# Reshaping a nanobody against D-dopachrome decarboxylase

The starting design was a nanobody set against helices and loops of its target, D-dopachrome decarboxylase from Dermanyssoidea mites. All structures and binding outcomes here were computed, not measured.

Target sequence: MPLCVLRTNLRHSAFGEDFHRLFSKCVADALNKPHEKVTVVLENEANMSRGGSKESTVWLTIESVGVFSAEKNKQISQTLRAHLRNLILVPENRVVITLRDLPKDELV

Starting nanobody: QVQLVESGGGLVQAGGSLRLSCAASGFTFSNYTIAWYRQAPGKEREWVAAINWSEGRTKYADSVKGRFTISRDNAKNTVYLQMNSLKPEDTAVYYCYVYALKFYWGQGTQVTVSA

Modelled complex:
Amino acid sequence: MPLCVLRTNLRHSAFGEDFHRLFSKCVADALNKPHEKVTVVLENEANMSRGGSKESTVWLTIESVGVFSAEKNKQISQTLRAHLRNLILVPENRVVITLRDLPKDELV
Amino acid sequence: QVQLVESGGGLVQAGGSLRLSCAASGFTFSNYTIAWYRQAPGKEREWVAAINWSEGRTKYADSVKGRFTISRDNAKNTVYLQMNSLKPEDTAVYYCYVYALKFYWGQGTQVTVSA
Repeated sequence: MPLCVLRTNLRHSAFGEDFHRLFSKCVADALNKPHEKVTVVLENEANMSRGGSKESTVWLTIESVGVFSAEKNKQISQTLRAHLRNLILVPENRVVITLRDLPKDELV
Repeated sequence: QVQLVESGGGLVQAGGSLRLSCAASGFTFSNYTIAWYRQAPGKEREWVAAINWSEGRTKYADSVKGRFTISRDNAKNTVYLQMNSLKPEDTAVYYCYVYALKFYWGQGTQVTVSA
């Protein structure tokens, strides 16, 4: 069950009505997980910066069971950065992604 | 049906201006970012500009900053690309597109800038 928290300084208005559905599908496909098992929390209008700049920025955290490795993580992050650029117009170099592998017994 | 129709291309002398239009139908614009790409013969596709339709936030490629302006008209479901101070290197076919789990492209409009 992928658990996603997307933190950003973008305003609510940067996200269309379909963002949750579209982004959840992007995550499900990237992780090869069922779409109905993906949870997304959107924390917009955060007071945040990257490299000392308050330009548009995303910090995406994903926790999931059995999908992460050094090789897969590169492909997953490249794919998700491209989707975020296309969906909400954030430059890929301002998207920070953290991926955390969960033990199966800790996802209840 | 998602449809994107570009118009406004043509032949112009260097230093001149053109305004491209991308008329869109068949989807709810407030959910998407709409963008322009261009492709010159024998070259790779180059991203040009994009607008988040919902809030109107814009981004530009460095090669066009200060010369090109992307904008929208909600009443007409149309995105514009105002191109000023045109250079011969701006010669290309210009495409608008939208992404909604797959890319939807227009047919393209030719812009030719003569020296």

Numbering runs sequentially along each chain, without an antibody scheme. Of the nanobody's three binding loops, CDR1 reached target E17, D18, L87 and L89. CDR2 bridged the target loops around S13 and L89, and CDR3 rested on the target's helical K25, N86 and L87. Each design was made from, and compared with, the best design so far.

## 1. R57V

In CDR2, R57 hydrogen-bonded to the backbone of target I88 and L89 and lay against L89. R57V was expected to weaken binding. No reliable pose emerged, plausibly because valine's short, nonpolar side chain cannot supply those bonds.

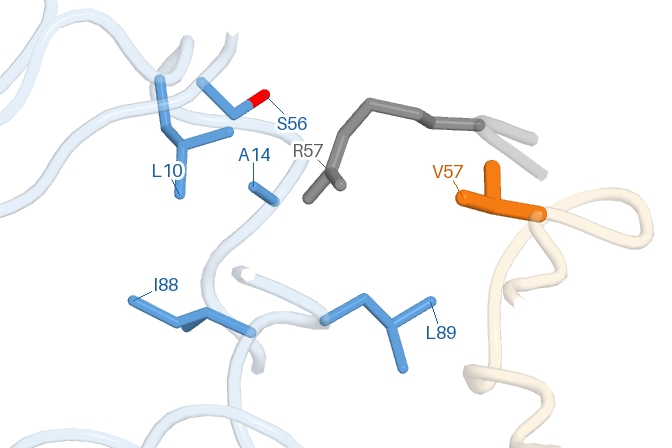
R57V near target I88 and L89, with the old side chain gray, the new one orange and target residues blue. Only one of the repeated predictions is pictured each time, with dashes for its possible hydrogen bonds; a bond that most other predictions lack is treated as absent in the text.

## 2. N31I/T33N/Y99T

In CDR1, N31 hydrogen-bonded to target E17 and D18, and T33 to target L87. CDR3's Y99 leaned on target N86 and L87. Predicted affinity following N31I/T33N/Y99T turned out lower. The nanobody's placement became uncertain, and no single mutation could be blamed.

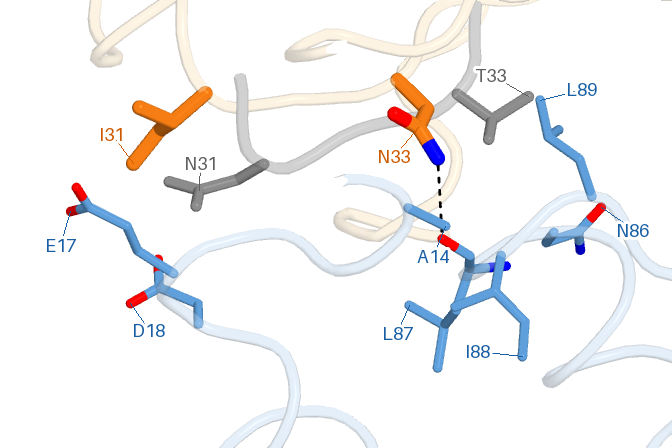
N31I/T33N near target E17, D18 and L87.

## 3. N31I

Here N31, which bonded to the target's E17 and D18 backbone and D18 side chain, changed alone. With N31I made, binding was likely to be poorer. No dependable pose was found, suggesting that this acidic loop needed a polar partner.

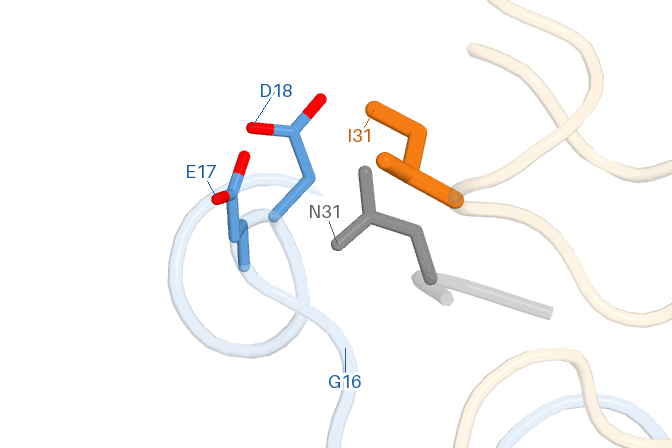
N31I beside target G16, E17 and D18.

## 4. T33V

T33 hydrogen-bonded to the backbone of target L87 and touched target L89. Modelled binding under T33V was improved, and the mutation was kept. V33 nestled against target N86 and L87. Framework W47 gained target R85 and N86, and Y99 reached target L22, although CDR2 lost some contacts. Replacing a hydroxyl with a methyl probably suited this leucine-rich patch.

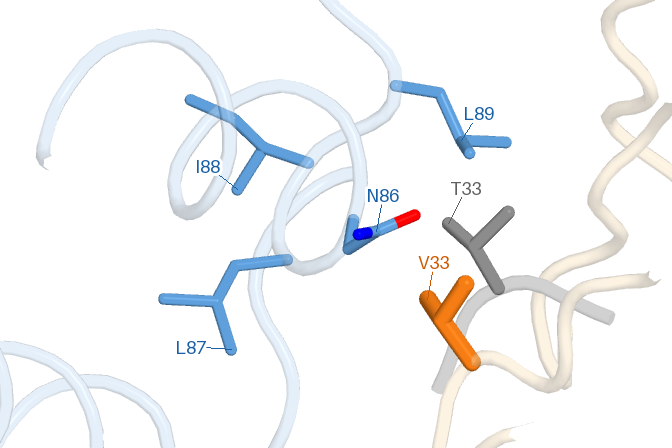
T33V beside target N86, L87 and L89.

## 5. A50S/E55N/T58R

In CDR2, A50 and T58 only grazed target L89, while E55 hydrogen-bonded to target S13. The A50S/E55N/T58R variant was predicted to bind worse. It could not be placed reliably. The shorter asparagine may have missed target S13, but that mutation was not isolated.

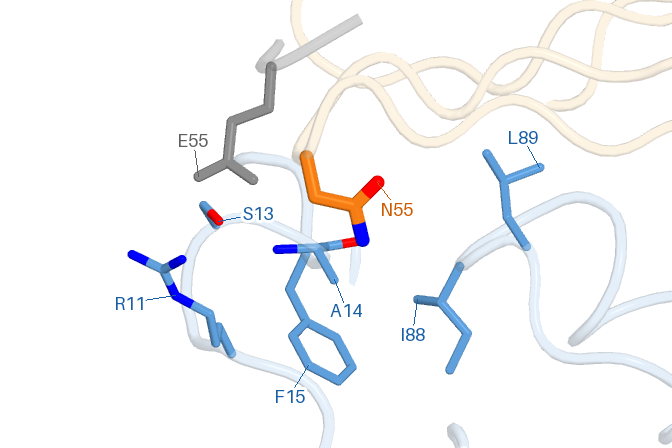
E55N, overlaid on the earlier pose, near target S13 and A14.

## 6. A50M/R57Y/T58R

A50 and T58 skimmed target L89, while R57 held the backbone of target I88 and L89. A50M/R57Y/T58R was expected to weaken binding greatly. No convincing pose remained. Losing arginine's bonds again may have hurt, perhaps compounded by crowding from the larger neighbours.

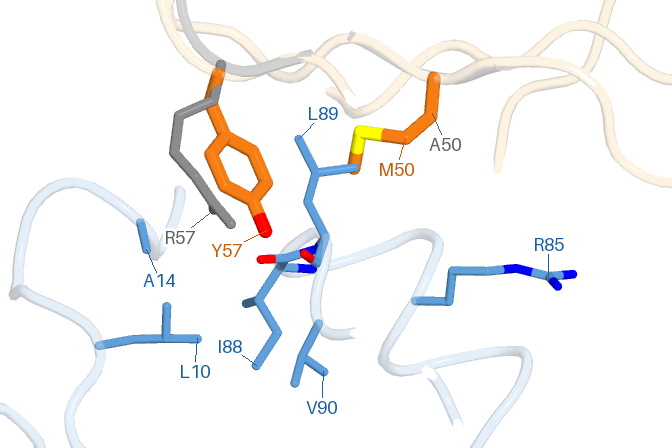
A50M/R57Y, overlaid on the earlier pose, near target I88 and L89.

## 7. N52H/S54V/Y99L

In CDR2, N52 brushed target S13 and L89, and S54 bonded to the target's S13 backbone. Y99 now lay on target L22, C26 and H83. Predicted affinity following N52H/S54V/Y99L turned out higher, and all three were carried forward.

H52 hydrogen-bonded to the target's A14 backbone and pressed against its A14 and L89. V54 touched target S13, and L99 fitted among target C26, H83, N86 and L87. Better packing by both loops may have outweighed losses elsewhere, including W47's bond to target N86.

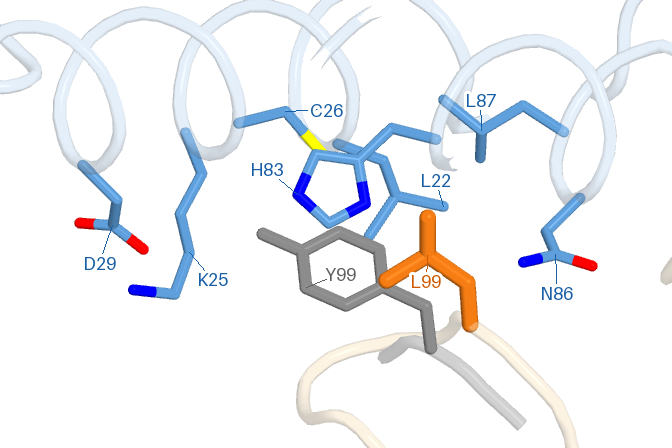
Y99L among target C26, H83, N86 and L87.

## 8. V33D/L101I

V33 sat against target N86 and L89, and CDR3's L101 against target R21. With V33D/L101I made, binding was likely to be far poorer. The pose was unresolved. Burying a charge beside leucine seemed the likelier cause, though aspartate was never tried alone.

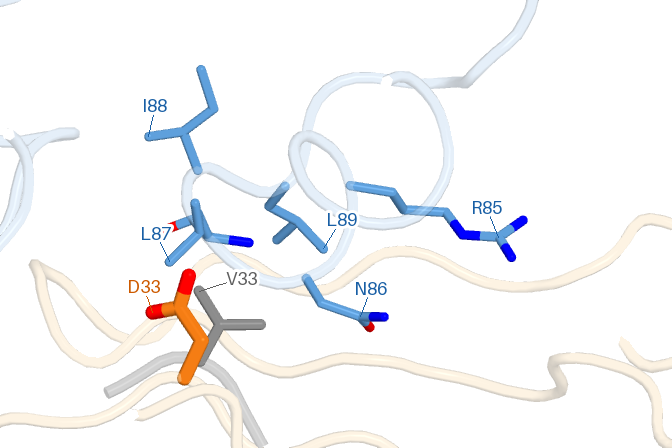
V33D, overlaid on the earlier pose, near target N86 and L89.

## 9. L99F/A100P/F103G

In CDR3, L99 contacted target C26, H83, N86 and L87, A100 grazed target L22, and F103 touched target H83. Computed binding under L99F/A100P/F103G was severely impaired. No clear pose emerged. Phenylalanine may have fitted poorly, or rigid proline and flexible glycine may have reshaped the loop.

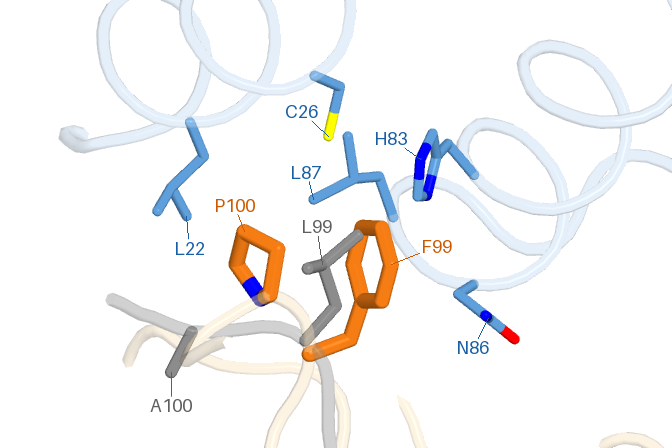
L99F/A100P near target L22, C26 and H83.

## 10. V54L/Y97N/F103Y

V54 touched target S13, while CDR3's Y97 and F103 met target N86 and H83, respectively. The V54L/Y97N/F103Y variant was predicted to bind much worse. L54 still reached target S13, but N97 and Y103 made no lasting contact. The pose shifted, and framework Y37 and W47 lost target N86 and R85. New contacts with target S13, G16 and I88 apparently could not compensate.

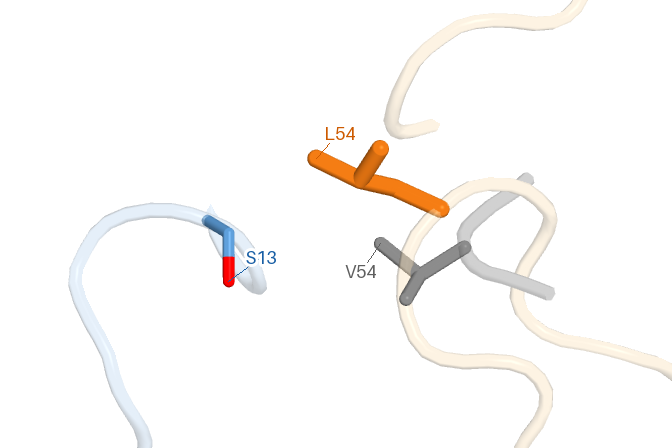
V54L beside target S13.

## 11. H52L/W53L

H52 bonded to the target's A14 backbone, and neighbouring W53 covered target A14, F15 and G16. H52L/W53L was expected to weaken binding sharply. Placement was uncertain, possibly because leucine cannot replace histidine's hydrogen bond, though either mutation could have contributed.

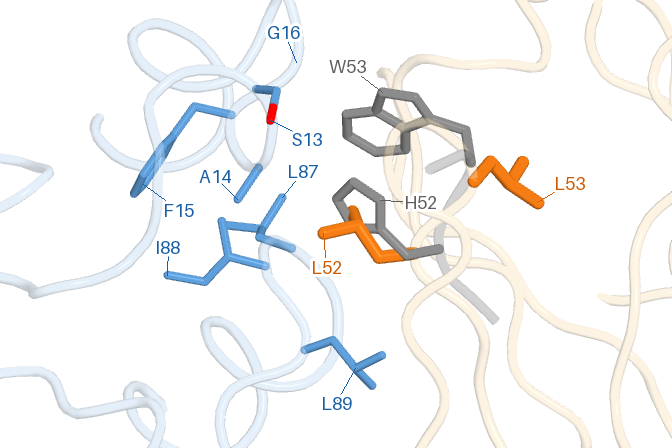
H52L/W53L near target A14, F15 and G16.

## 12. V33T/V54G

V33 rested on target N86 and L89, and V54 on target S13. Predicted affinity following V33T/V54G turned out far lower. No trustworthy pose remained. Both mutations removed nonpolar surface, which probably loosened the packing.

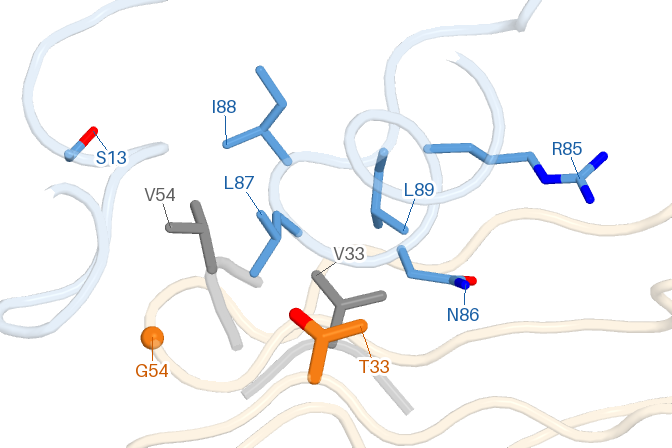
V33T/V54G near target S13, N86 and L89.

## 13. W53I

W53 lay across target A14, F15 and G16. With W53I made, binding was likely to be better, and this became the best design so far. I53 itself made no steady contact. Instead, S30 reached target D18, while N31 bonded to the target's N86 backbone and touched its L87. Y32, H52 and V54 lost contacts with target D18, L89 and S13, respectively. Removing the bulky ring may have let CDR1 settle more favourably.

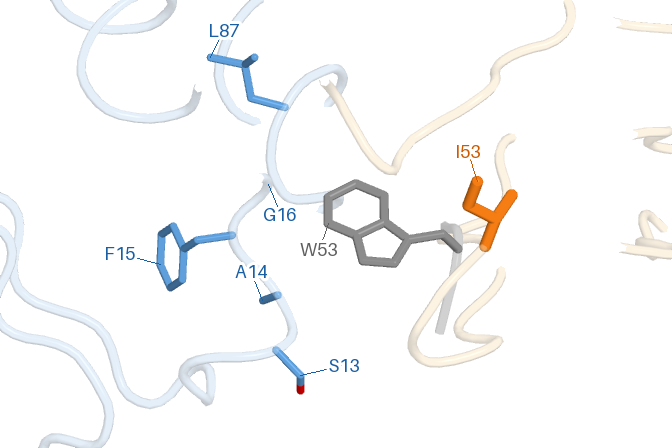
W53I near target A14, F15 and G16.

## 14. A100Q

A100 scarcely reached target L22. Modelled binding under A100Q was roughly preserved, and alanine stayed. Glutamine made the same glancing contact, so its extra length apparently added little.

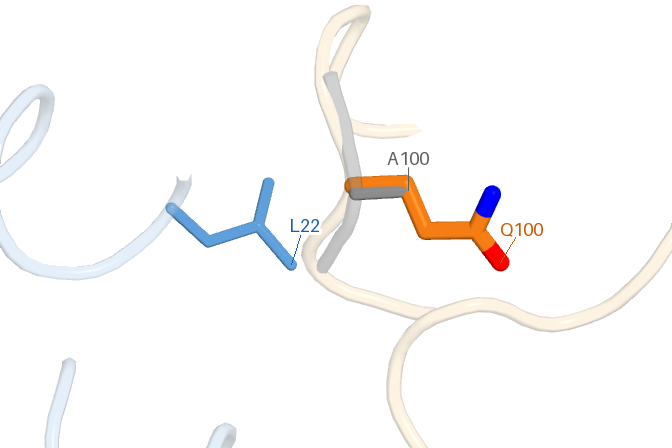
A100Q near target L22.

## 15. E55A/L99F/L101M

E55 hydrogen-bonded to target S13 and A14. L99 lay against target H83, N86 and L87, and L101 against target R21 and L22. The E55A/L99F/L101M variant was predicted to bind far worse. With no reliable pose, lost glutamate bonds and an ill-fitting phenylalanine were both plausible causes.

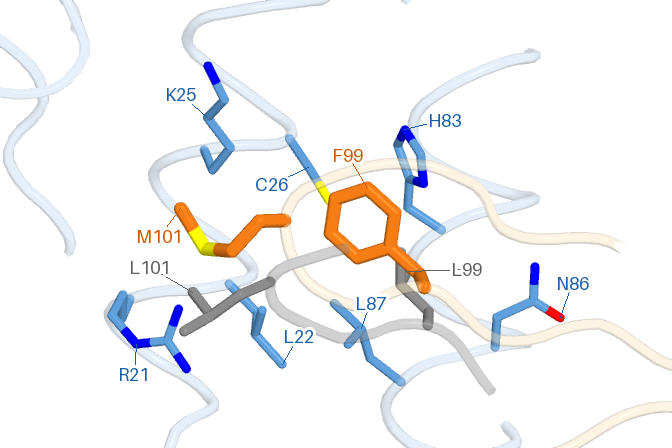
L99F/L101M near target R21, L22, H83 and L87.

## 16. T28S/F103S

By now, neither CDR1's T28 nor CDR3's F103 contacted the target consistently. T28S/F103S was expected to improve binding, and both mutations were kept. Neither serine made steady contact either, so the contacts did not explain the gain.

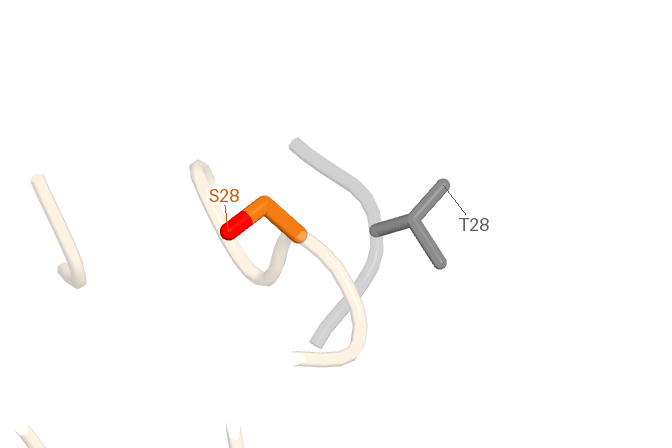
T28S, with no target residue close enough to draw.

## 17. L101I

L101 leaned on target R21 and L22, and its backbone hydrogen-bonded to target K25. Predicted affinity following L101I turned out about unchanged, and leucine stayed. I101 kept only the backbone bond, suggesting that the side-chain packing mattered little.

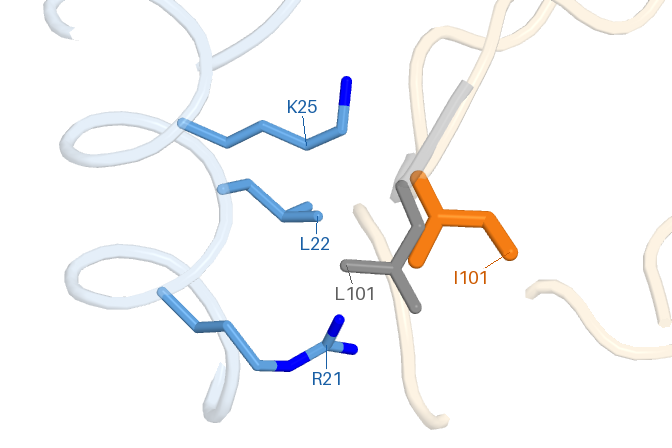
L101I near target R21, L22 and K25.

## What the predictions favoured

Design 16 was the best overall. It carried T28S/T33V/N52H/W53I/S54V/Y99L/F103S and was predicted to bind far better than the start.

Final nanobody: QVQLVESGGGLVQAGGSLRLSCAASGFSFSNYVIAWYRQAPGKEREWVAAIHIVEGRTKYADSVKGRFTISRDNAKNTVYLQMNSLKPEDTAVYYCYVLALKSYWGQGTQVTVSA

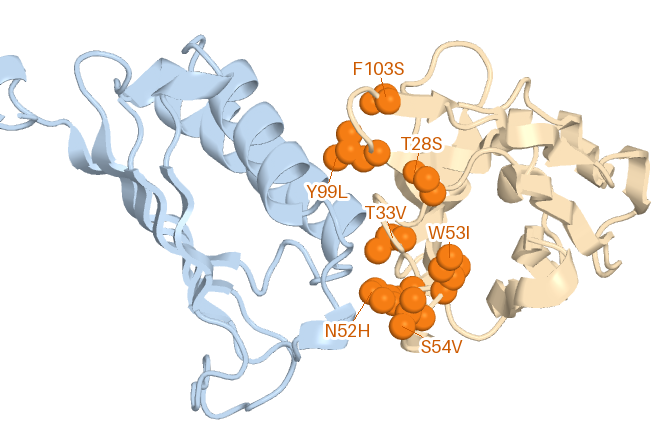
The final complex, with the target pale blue, the nanobody pale orange and side chains changed from the start as orange spheres.

The predictions favoured compact nonpolar side chains, V33 and L99, against the target's H83 to L89 stretch, flanked by nanobody Y37, W47 and Y97. Around these they favoured hydrogen-bonding partners: N31 for the target's N86 backbone, H52 and E55 for its S13 and A14 loop, and R57 for its I88 and L89 backbone. Isoleucine was preferred to tryptophan at nanobody position 53, while positions 100 and 101 tolerated the single mutations tried.

The predictions argued against replacing N31 or R57 with nonpolar side chains. On the less direct evidence of combined mutations, they also discouraged a polar or charged residue at nanobody position 33, phenylalanine at 99, and giving up H52, E55 or Y97.